A histidine on one strand of the target, an HNH endonuclease from Chlorobiaceae, sits where several side chains of a starting nanobody converge. Every structure and outcome described here is computed, and however plausible, none has been measured.

Target: MAYYRVGDPIVYHKPKSSTSPGPRAKDIYPLANGEHYHYVVDKFWKVTSVNNDGTIEVVTRTGKKHKLPVNDPNISKAHPLKQFLNRKRFPN

Starting nanobody: QVQLVETGGGLVQAGGSLRLSCAASGNILSYFNNGWYRQAPGKQRELVAAIFVNGGTHYADSVQGRFTISRDNAKNAVYLQMNSLTPEDTAVYFCNAWPPGQSPFSRRGLYWGQGTQVTVSS

Folding the sequences together gives this model.
Amino acid sequence: MAYYRVGDPIVYHKPKSSTSPGPRAKDIYPLANGEHYHYVVDKFWKVTSVNNDGTIEVVTRTGKKHKLPVNDPNISKAHPLKQFLNRKRFPN
Amino acid sequence: QVQLVETGGGLVQAGGSLRLSCAASGNILSYFNNGWYRQAPGKQRELVAAIFVNGGTHYADSVQGRFTISRDNAKNAVYLQMNSLTPEDTAVYFCNAWPPGQSPFSRRGLYWGQGTQVTVSS
């Protein structure tokens, strides 16, 4: 079971589908509906709350808040090197 | 953006039935494989049933013959009919979507719902 603390930096592997993946898109896969793509964008968030119900709350760089189950498969903890390389993408 | 929302969970007595629904925003669900998963307290999330873009299905041994996955592409929804429920089926049930040609357990970045609680009392 994953363990989190308030202030922890995380990477959220956000799934997207669109006609025009941006420069940060990873794992781009063309869909059968033509010129549409599935891809992944890494988002860099911080834990703001660890709840008793098995969820965490996080804040995005723009200040949006999300509530996520601690077992959400799209969460990973940011390795120290990844934190350093992406330090300006995390919320202050 | 695509969001998946599960409904239909609740409390049911052993031997009973429930039907879970997973609705997607956006009209792209038919281009993905879809699955139902469950996670009981203290356990790992496990695949319960899958339906592929070609209509093929797969079931975990523990639910084979009791659960049926189906998809309605016109309604952009996936369903799980659960019959002959036992207390061991108690869990949070999640739906997901993943692109063809990839494993439902491959890396990250698949579409997941937030889950719906199913509780089966003895």

Numbering runs sequentially along each chain, with no antibody scheme. That histidine is the target's His38, and the binder meets it with Phe32 from CDR1 and Pro99, Gly109 and Tyr111 from CDR3. Nearby target loops supply Tyr29, Leu31, Ala32 and Asn33. At another edge, the binder's framework residues Gln39, Arg45 and Trp112 lie against the target loop holding Asn71 and Pro73.

Each mutant is made from, and compared with, the best design so far, called the parent.

## Mutant 1: CDR1 and CDR3

After Y31R, P100I and Y111L, predicted binding is reduced. In the parent, Tyr31 rests against the target's Ala32 and Asn33, and the backbone of Pro100 hydrogen-bonds to its Tyr29. Tyr111 lies against target Pro15, Lys16 and His38, with hydrogen bonds to Lys16 and Ser17. The mutant cannot be placed reliably. Leucine lacks tyrosine's ring and hydroxyl, a plausible cost, but any of the changes could be responsible.

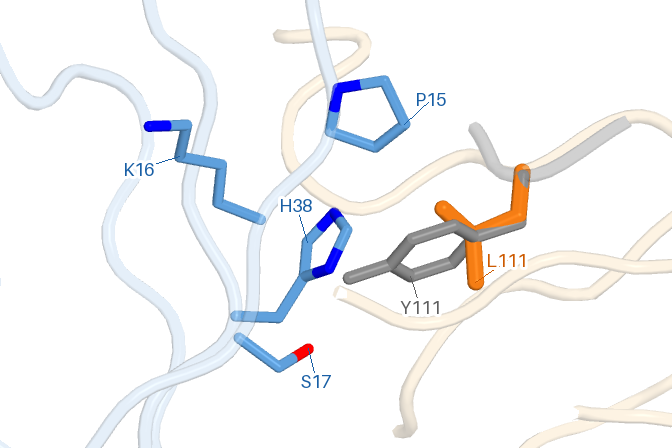
Y111L laid onto the parent's pose near Pro15, Lys16, Ser17 and His38, with the old side chain gray, the new one orange and target residues blue. Throughout, dashed lines are the polar contacts of just the one model drawn; the discussion ignores those that don't recur across predictions.

## Mutant 2: Phe32 and Pro99

With F32L and P99M, the binder is predicted to hold the target less firmly. Both original rings touch the target's His38, with Phe32 also reaching Leu31 and Pro99 reaching Tyr29. The mutant has no dependable pose. Since both replacements are hydrophobic, shape probably matters here as well as greasiness.

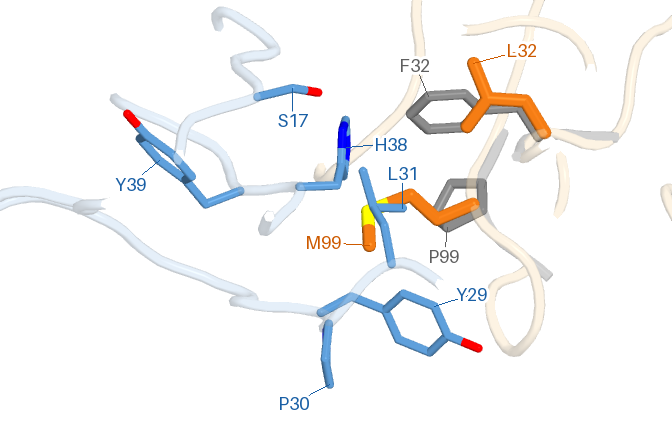
F32L and P99M laid onto the parent's pose near target Tyr29, Leu31 and His38.

## Mutant 3: Arg107

Carrying R107L, the binder is expected to bind better than the parent. Arg107 in CDR3 has no lasting contact with the target, whereas leucine settles against its Pro73. A nonpolar side chain suits a proline ring and is easier to take out of water than a charged one, which may explain the gain. This mutant becomes the parent.

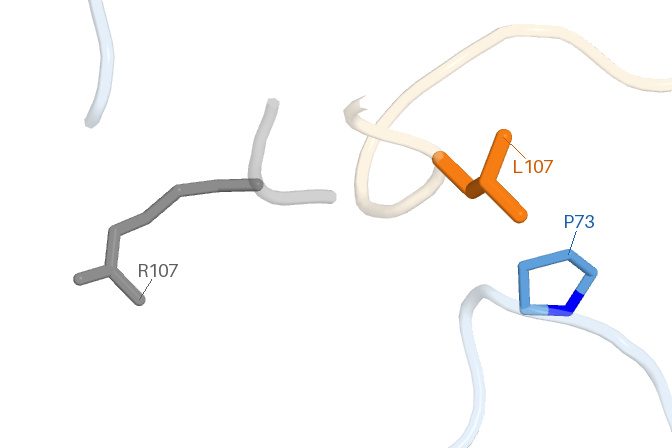
R107L beside target Pro73, with the old binder laid onto the new pose.

## Mutant 4: Gly109

Owing to G109D, the modelled complex weakens greatly. Gly109 uses its backbone to hydrogen-bond with the target's His38 and Asn74, and with aspartate there no convincing pose emerges. Such bonds need the main chain to come close, so an added side chain may simply not fit.

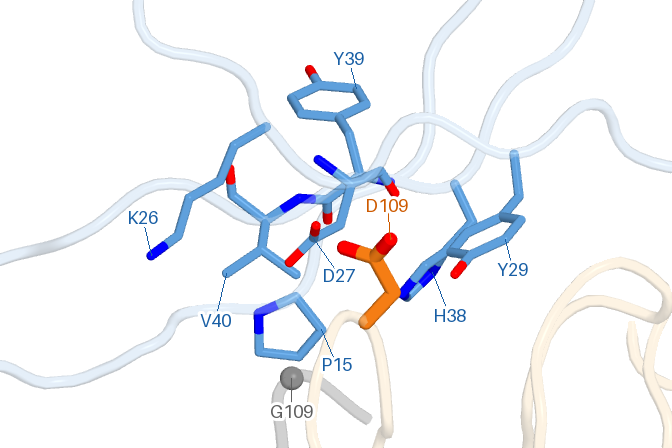
G109D laid onto the parent's pose near target Pro15, His38 and Val40.

## Mutant 5: All three CDRs

Together, Y31D, G56N and F105Y leave predicted binding about the same. Tyr31 leans on the target's Asn33, while aspartate hydrogen-bonds to it and touches Leu31, apparently an even trade. Positions 56 in CDR2 and 105 in CDR3 make no regular target contact before or after. The parent stays.

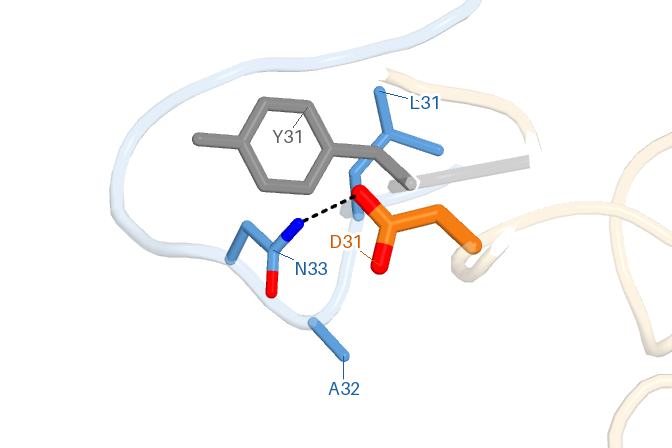
Y31D beside target Leu31, Ala32 and Asn33.

## Mutant 6: Tyr31 and Arg108

Y31S with R108Y brings a large predicted loss of affinity. In the parent, Tyr31 touches the target's Asn33 and Arg108 lies against its His13, but the mutant's placement is uncertain. Serine offers little surface, and tyrosine replaces a flexible cation with a stiff, neutral ring. Their effects cannot be separated here.

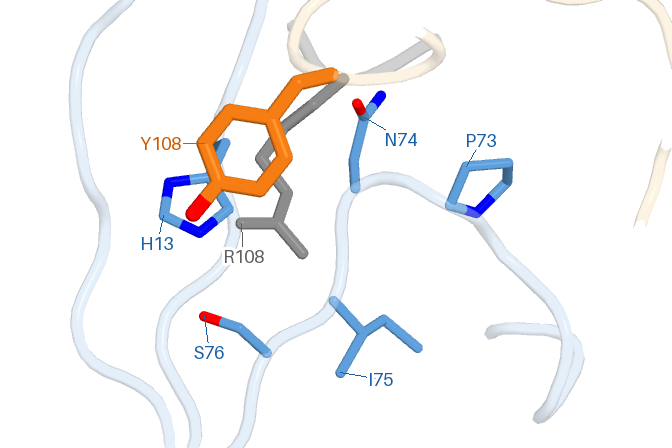
R108Y near target His13, Pro73, Asn74 and Ser76.

## Mutant 7: Gly109

After G109R, computed binding falls sharply. As with aspartate, no trustworthy pose replaces the one in which glycine's backbone bonds to target His38 and Asn74. Opposite charges fare alike, which suggests a lack of room, or a backbone shape that only glycine adopts easily.

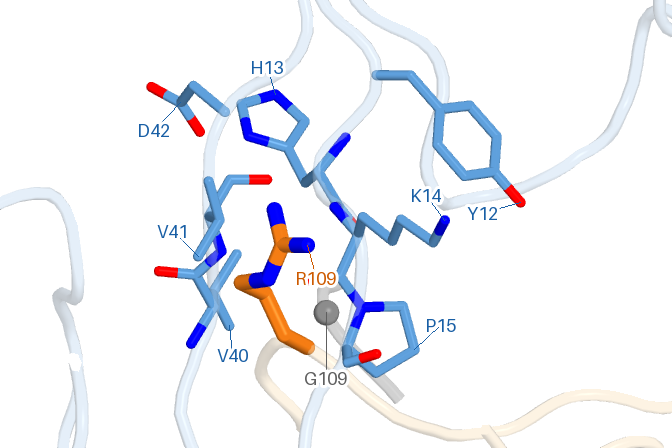
G109R laid onto the parent's pose near target His13, Pro15 and Val40.

## Mutant 8: Tyr31 and Gln102

With Y31W and Q102A, the binder is predicted to hold the target far more firmly. Where tyrosine touches only the target's Asn33, tryptophan spreads across Leu31, Asn33 and His36, and its backbone hydrogen-bonds to that of Ala32. In CDR3, Ala102 sits against the target's Tyr29, which glutamine only grazes.

The binder's Val53 and Pro100 also gain contact with target Ala32 and Leu31, respectively, while Gln39 loses its packing against Asn71. A broad ring and a small methyl group seem to seat this target loop more snugly, though neither change is tested alone. Both pass into the new parent.

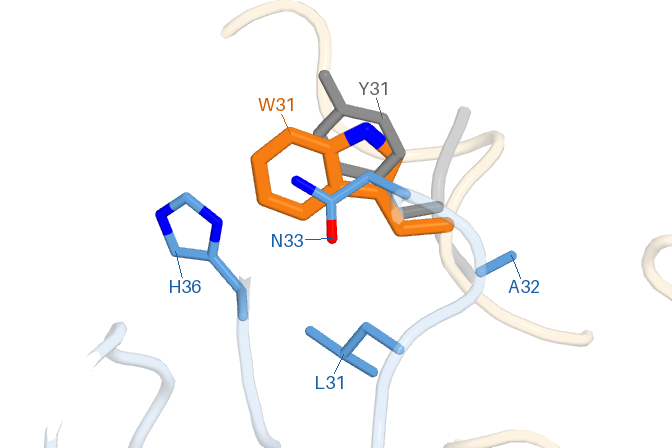
Y31W beside target Leu31, Ala32, Asn33 and His36.

## Mutant 9: Pro99 and Arg108

Carrying P99S and R108Y, the binder is expected to bind far worse than the parent. Yet serine still touches the target's Tyr29 and His38, and tyrosine still touches His13, so the contacts do not explain the drop. Losing proline's rigidity or arginine's charge might.

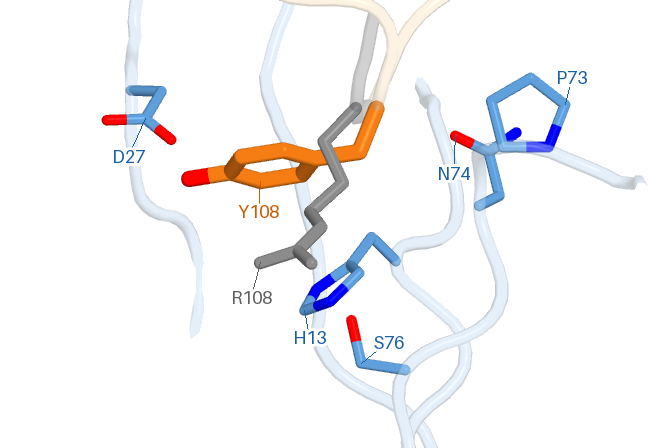
R108Y near target His13, Asp27, Pro73 and Asn74.

## Mutant 10: Positions 32, 101 and 110

Owing to F32Y, G101L and L110D, the modelled complex becomes much weaker. In the parent, Phe32 meets target Leu31 and His38, Gly101 brushes Tyr29, and the backbone of Leu110 bonds to Asn74. The mutant finds no reliable pose. An added hydroxyl, extra bulk or a new charge could each disturb these close approaches.

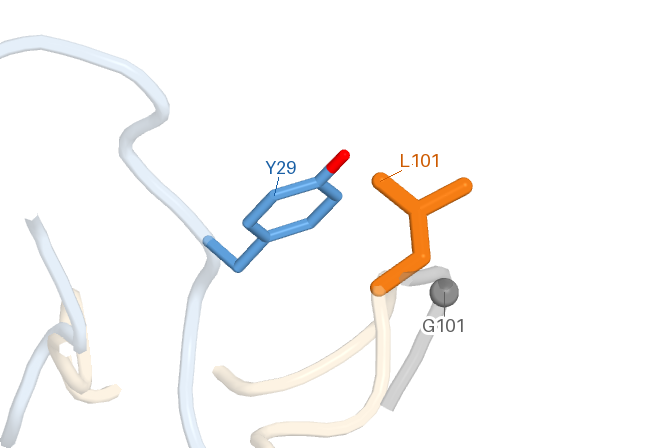
G101L laid onto the parent's pose beside target Tyr29.

## Mutant 11: Phe32 and Arg108

F32N and R108N make predicted binding far worse. The binder adopts a different pose, in which neither asparagine keeps hold of the target. Short polar amides probably cannot replace the surface that phenylalanine offers target Leu31 and His38, or the reach of arginine toward His13.

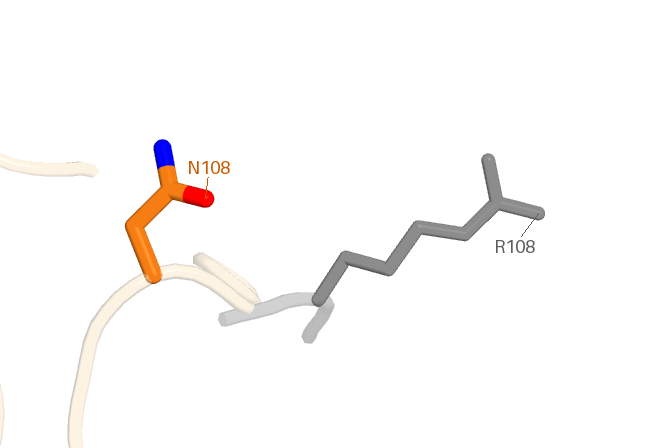
R108N with the old binder laid onto the new pose, where no target residue is close enough to draw.

## Mutant 12: Positions 56, 105 and 110

G56N, F105Y and L110F give a predicted gain in affinity. Asn56 and Tyr105 form no persistent target contact, and Phe110 keeps leucine's backbone hydrogen bond to the target's Asn74, so the contacts offer no explanation. The first two changes also appear in the neutral mutant 5, which points toward L110F without isolating it. All three are carried forward.

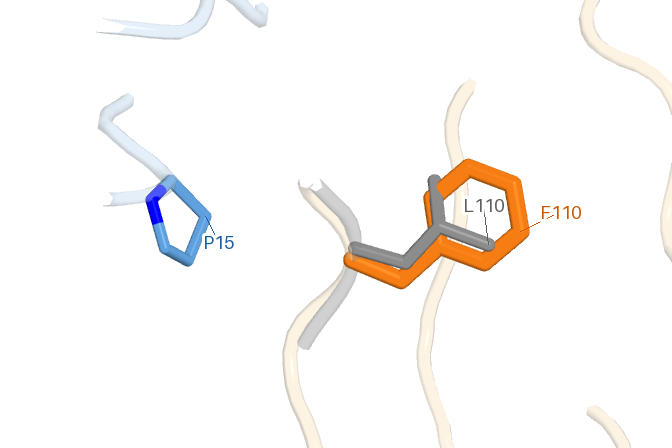
L110F near target Pro15.

## Mutant 13: Trp31 and Ala102

After W31D and A102K, predicted binding declines. Aspartate retains contact with target Leu31 but gives up tryptophan's hold on Ala32, Asn33 and His36. Lysine trades alanine's contact with target Tyr29 for a salt bridge to Asp27.

Elsewhere in the binder, Pro100 shifts from the target's Leu31 to Tyr29, Val53 leaves Ala32, and Gly109 loses its bond to His38, although Tyr111 gains one to the Lys16 backbone. The new polar interactions apparently do not repay what is lost.

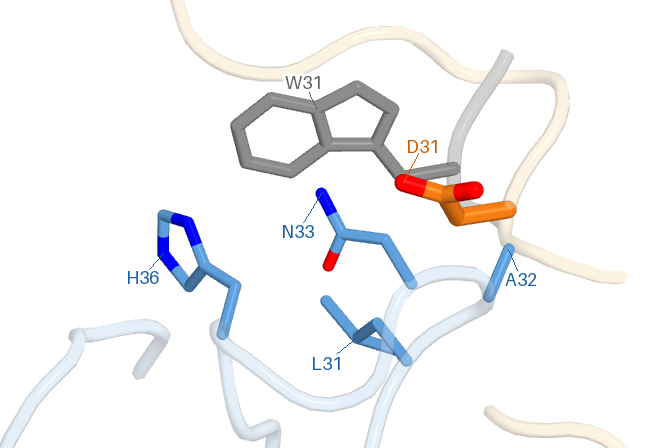
W31D beside target Leu31, Ala32, Asn33 and His36.

## Mutant 14: Arg108

With R108D, the binder is predicted to hold the target far less firmly. Arginine rests on the target's His13, while the aspartate mutant has no settled pose. This lone change shows that position 108 matters in its own right. Aspartate both shortens the side chain and reverses its charge, and either could be the cause.

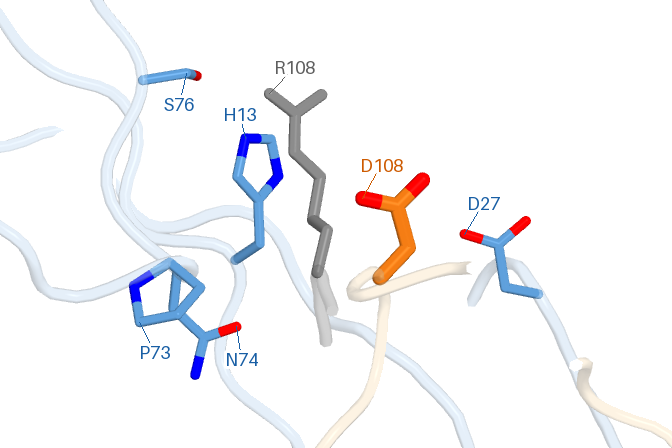
R108D laid onto the parent's pose near target His13, Asp27 and Asn74.

## Mutant 15: Tyr111

Carrying Y111T, the binder is expected to bind much worse than the parent. Tyrosine covers target Pro15, Lys16 and His38 and hydrogen-bonds to both the backbone and side chain of Ser17. With threonine, the binder cannot be positioned with confidence. Threonine keeps a hydroxyl but lacks the ring, and is presumably too short to span this patch.

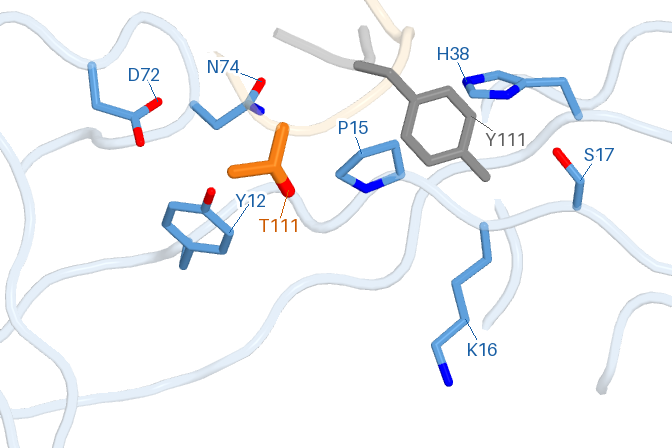
Y111T laid onto the parent's pose near target Pro15, Lys16, Ser17 and His38.

## Mutant 16: Positions 108, 110 and 111

Owing to R108K, F110M and Y111T, the modelled complex weakens severely. In the parent these positions engage target His13, Asn74 and the patch around Pro15, respectively, but the mutant yields no credible pose. Y111T alone already causes a large predicted loss, so we cannot tell whether lysine or methionine is tolerated.

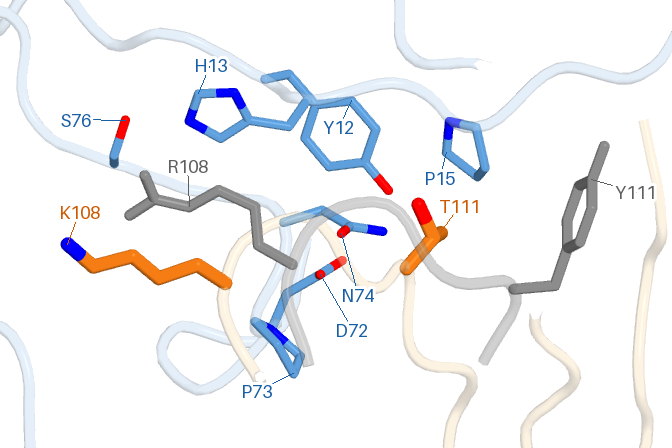
Y111T and R108K laid onto the parent's pose near target His13, Pro15 and Asn74.

## Mutant 17: Pro99

P99I makes predicted binding far worse. Isoleucine still touches the target's Tyr29 and His38, but its surroundings shift. The binder's Trp31 loses its backbone bond to target Ala32, Val53 leaves that same residue, and Pro100 moves from Leu31 to Tyr29. Proline probably holds CDR3 in a shape that lets its neighbours seat, which would also fit the losses with methionine and serine.

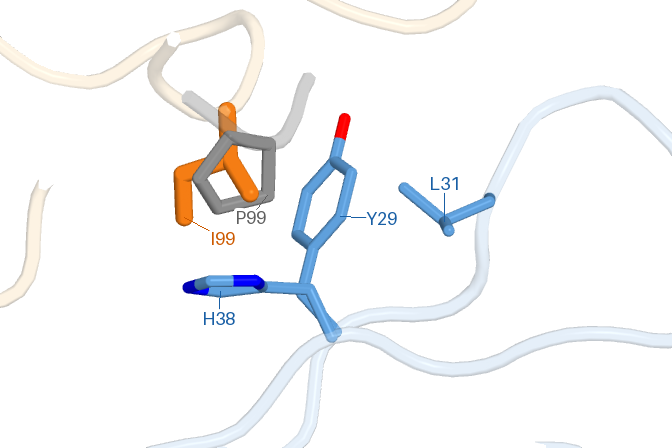
P99I beside target Tyr29, Leu31 and His38.

## What the target wants

The best design is mutant 12, which carries Y31W, G56N, Q102A, F105Y, R107L and L110F. Its interface is modelled with confidence, and it is predicted to bind far better than the starting nanobody.

Final nanobody: QVQLVETGGGLVQAGGSLRLSCAASGNILSWFNNGWYRQAPGKQRELVAAIFVNGNTHYADSVQGRFTISRDNAKNAVYLQMNSLTPEDTAVYFCNAWPPGASPYSLRGFYWGQGTQVTVSS

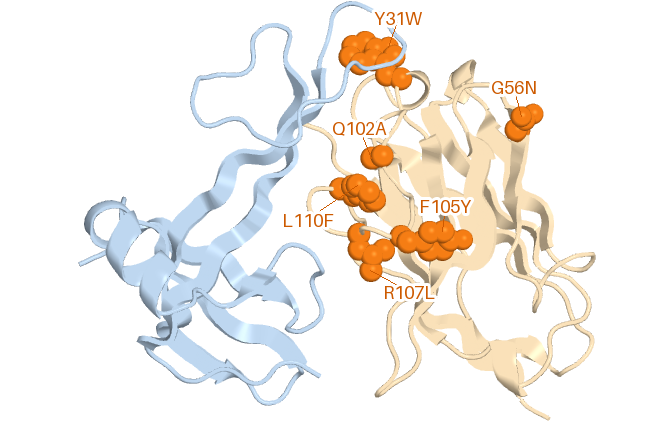
The final complex, with the target pale blue, the binder pale orange and side chains that differ from the start shown as orange spheres.

The predictions favor keeping the binder's core around target His38: rigid proline at 99, glycine at 109 for a close backbone approach, and tyrosine at 111 to cover Pro15 and reach Ser17. They favor arginine at 108, against target His13. Phenylalanine also looks preferable at 32, though it is only ever replaced alongside other changes. Framework Gln39, Arg45 and Trp112 support the edge at target Asn71 and Pro73 and remain untested.

On the target stretch from Tyr29 to His36, the predictions favor a broad aromatic at binder position 31 paired with a small nonpolar residue at 102. Leucine is preferred to arginine at 107, although its contact with Pro73 does not persist in the final model. Phenylalanine suits 110, where the backbone makes the contact, and evidence for the changes at 56 and 105 is weak.

The predictions argue against adding a side chain at 109, shrinking 111, putting an acid at 108, replacing Pro99 even with another hydrophobic residue, or trading close packing on the target's Leu31 loop for a salt bridge.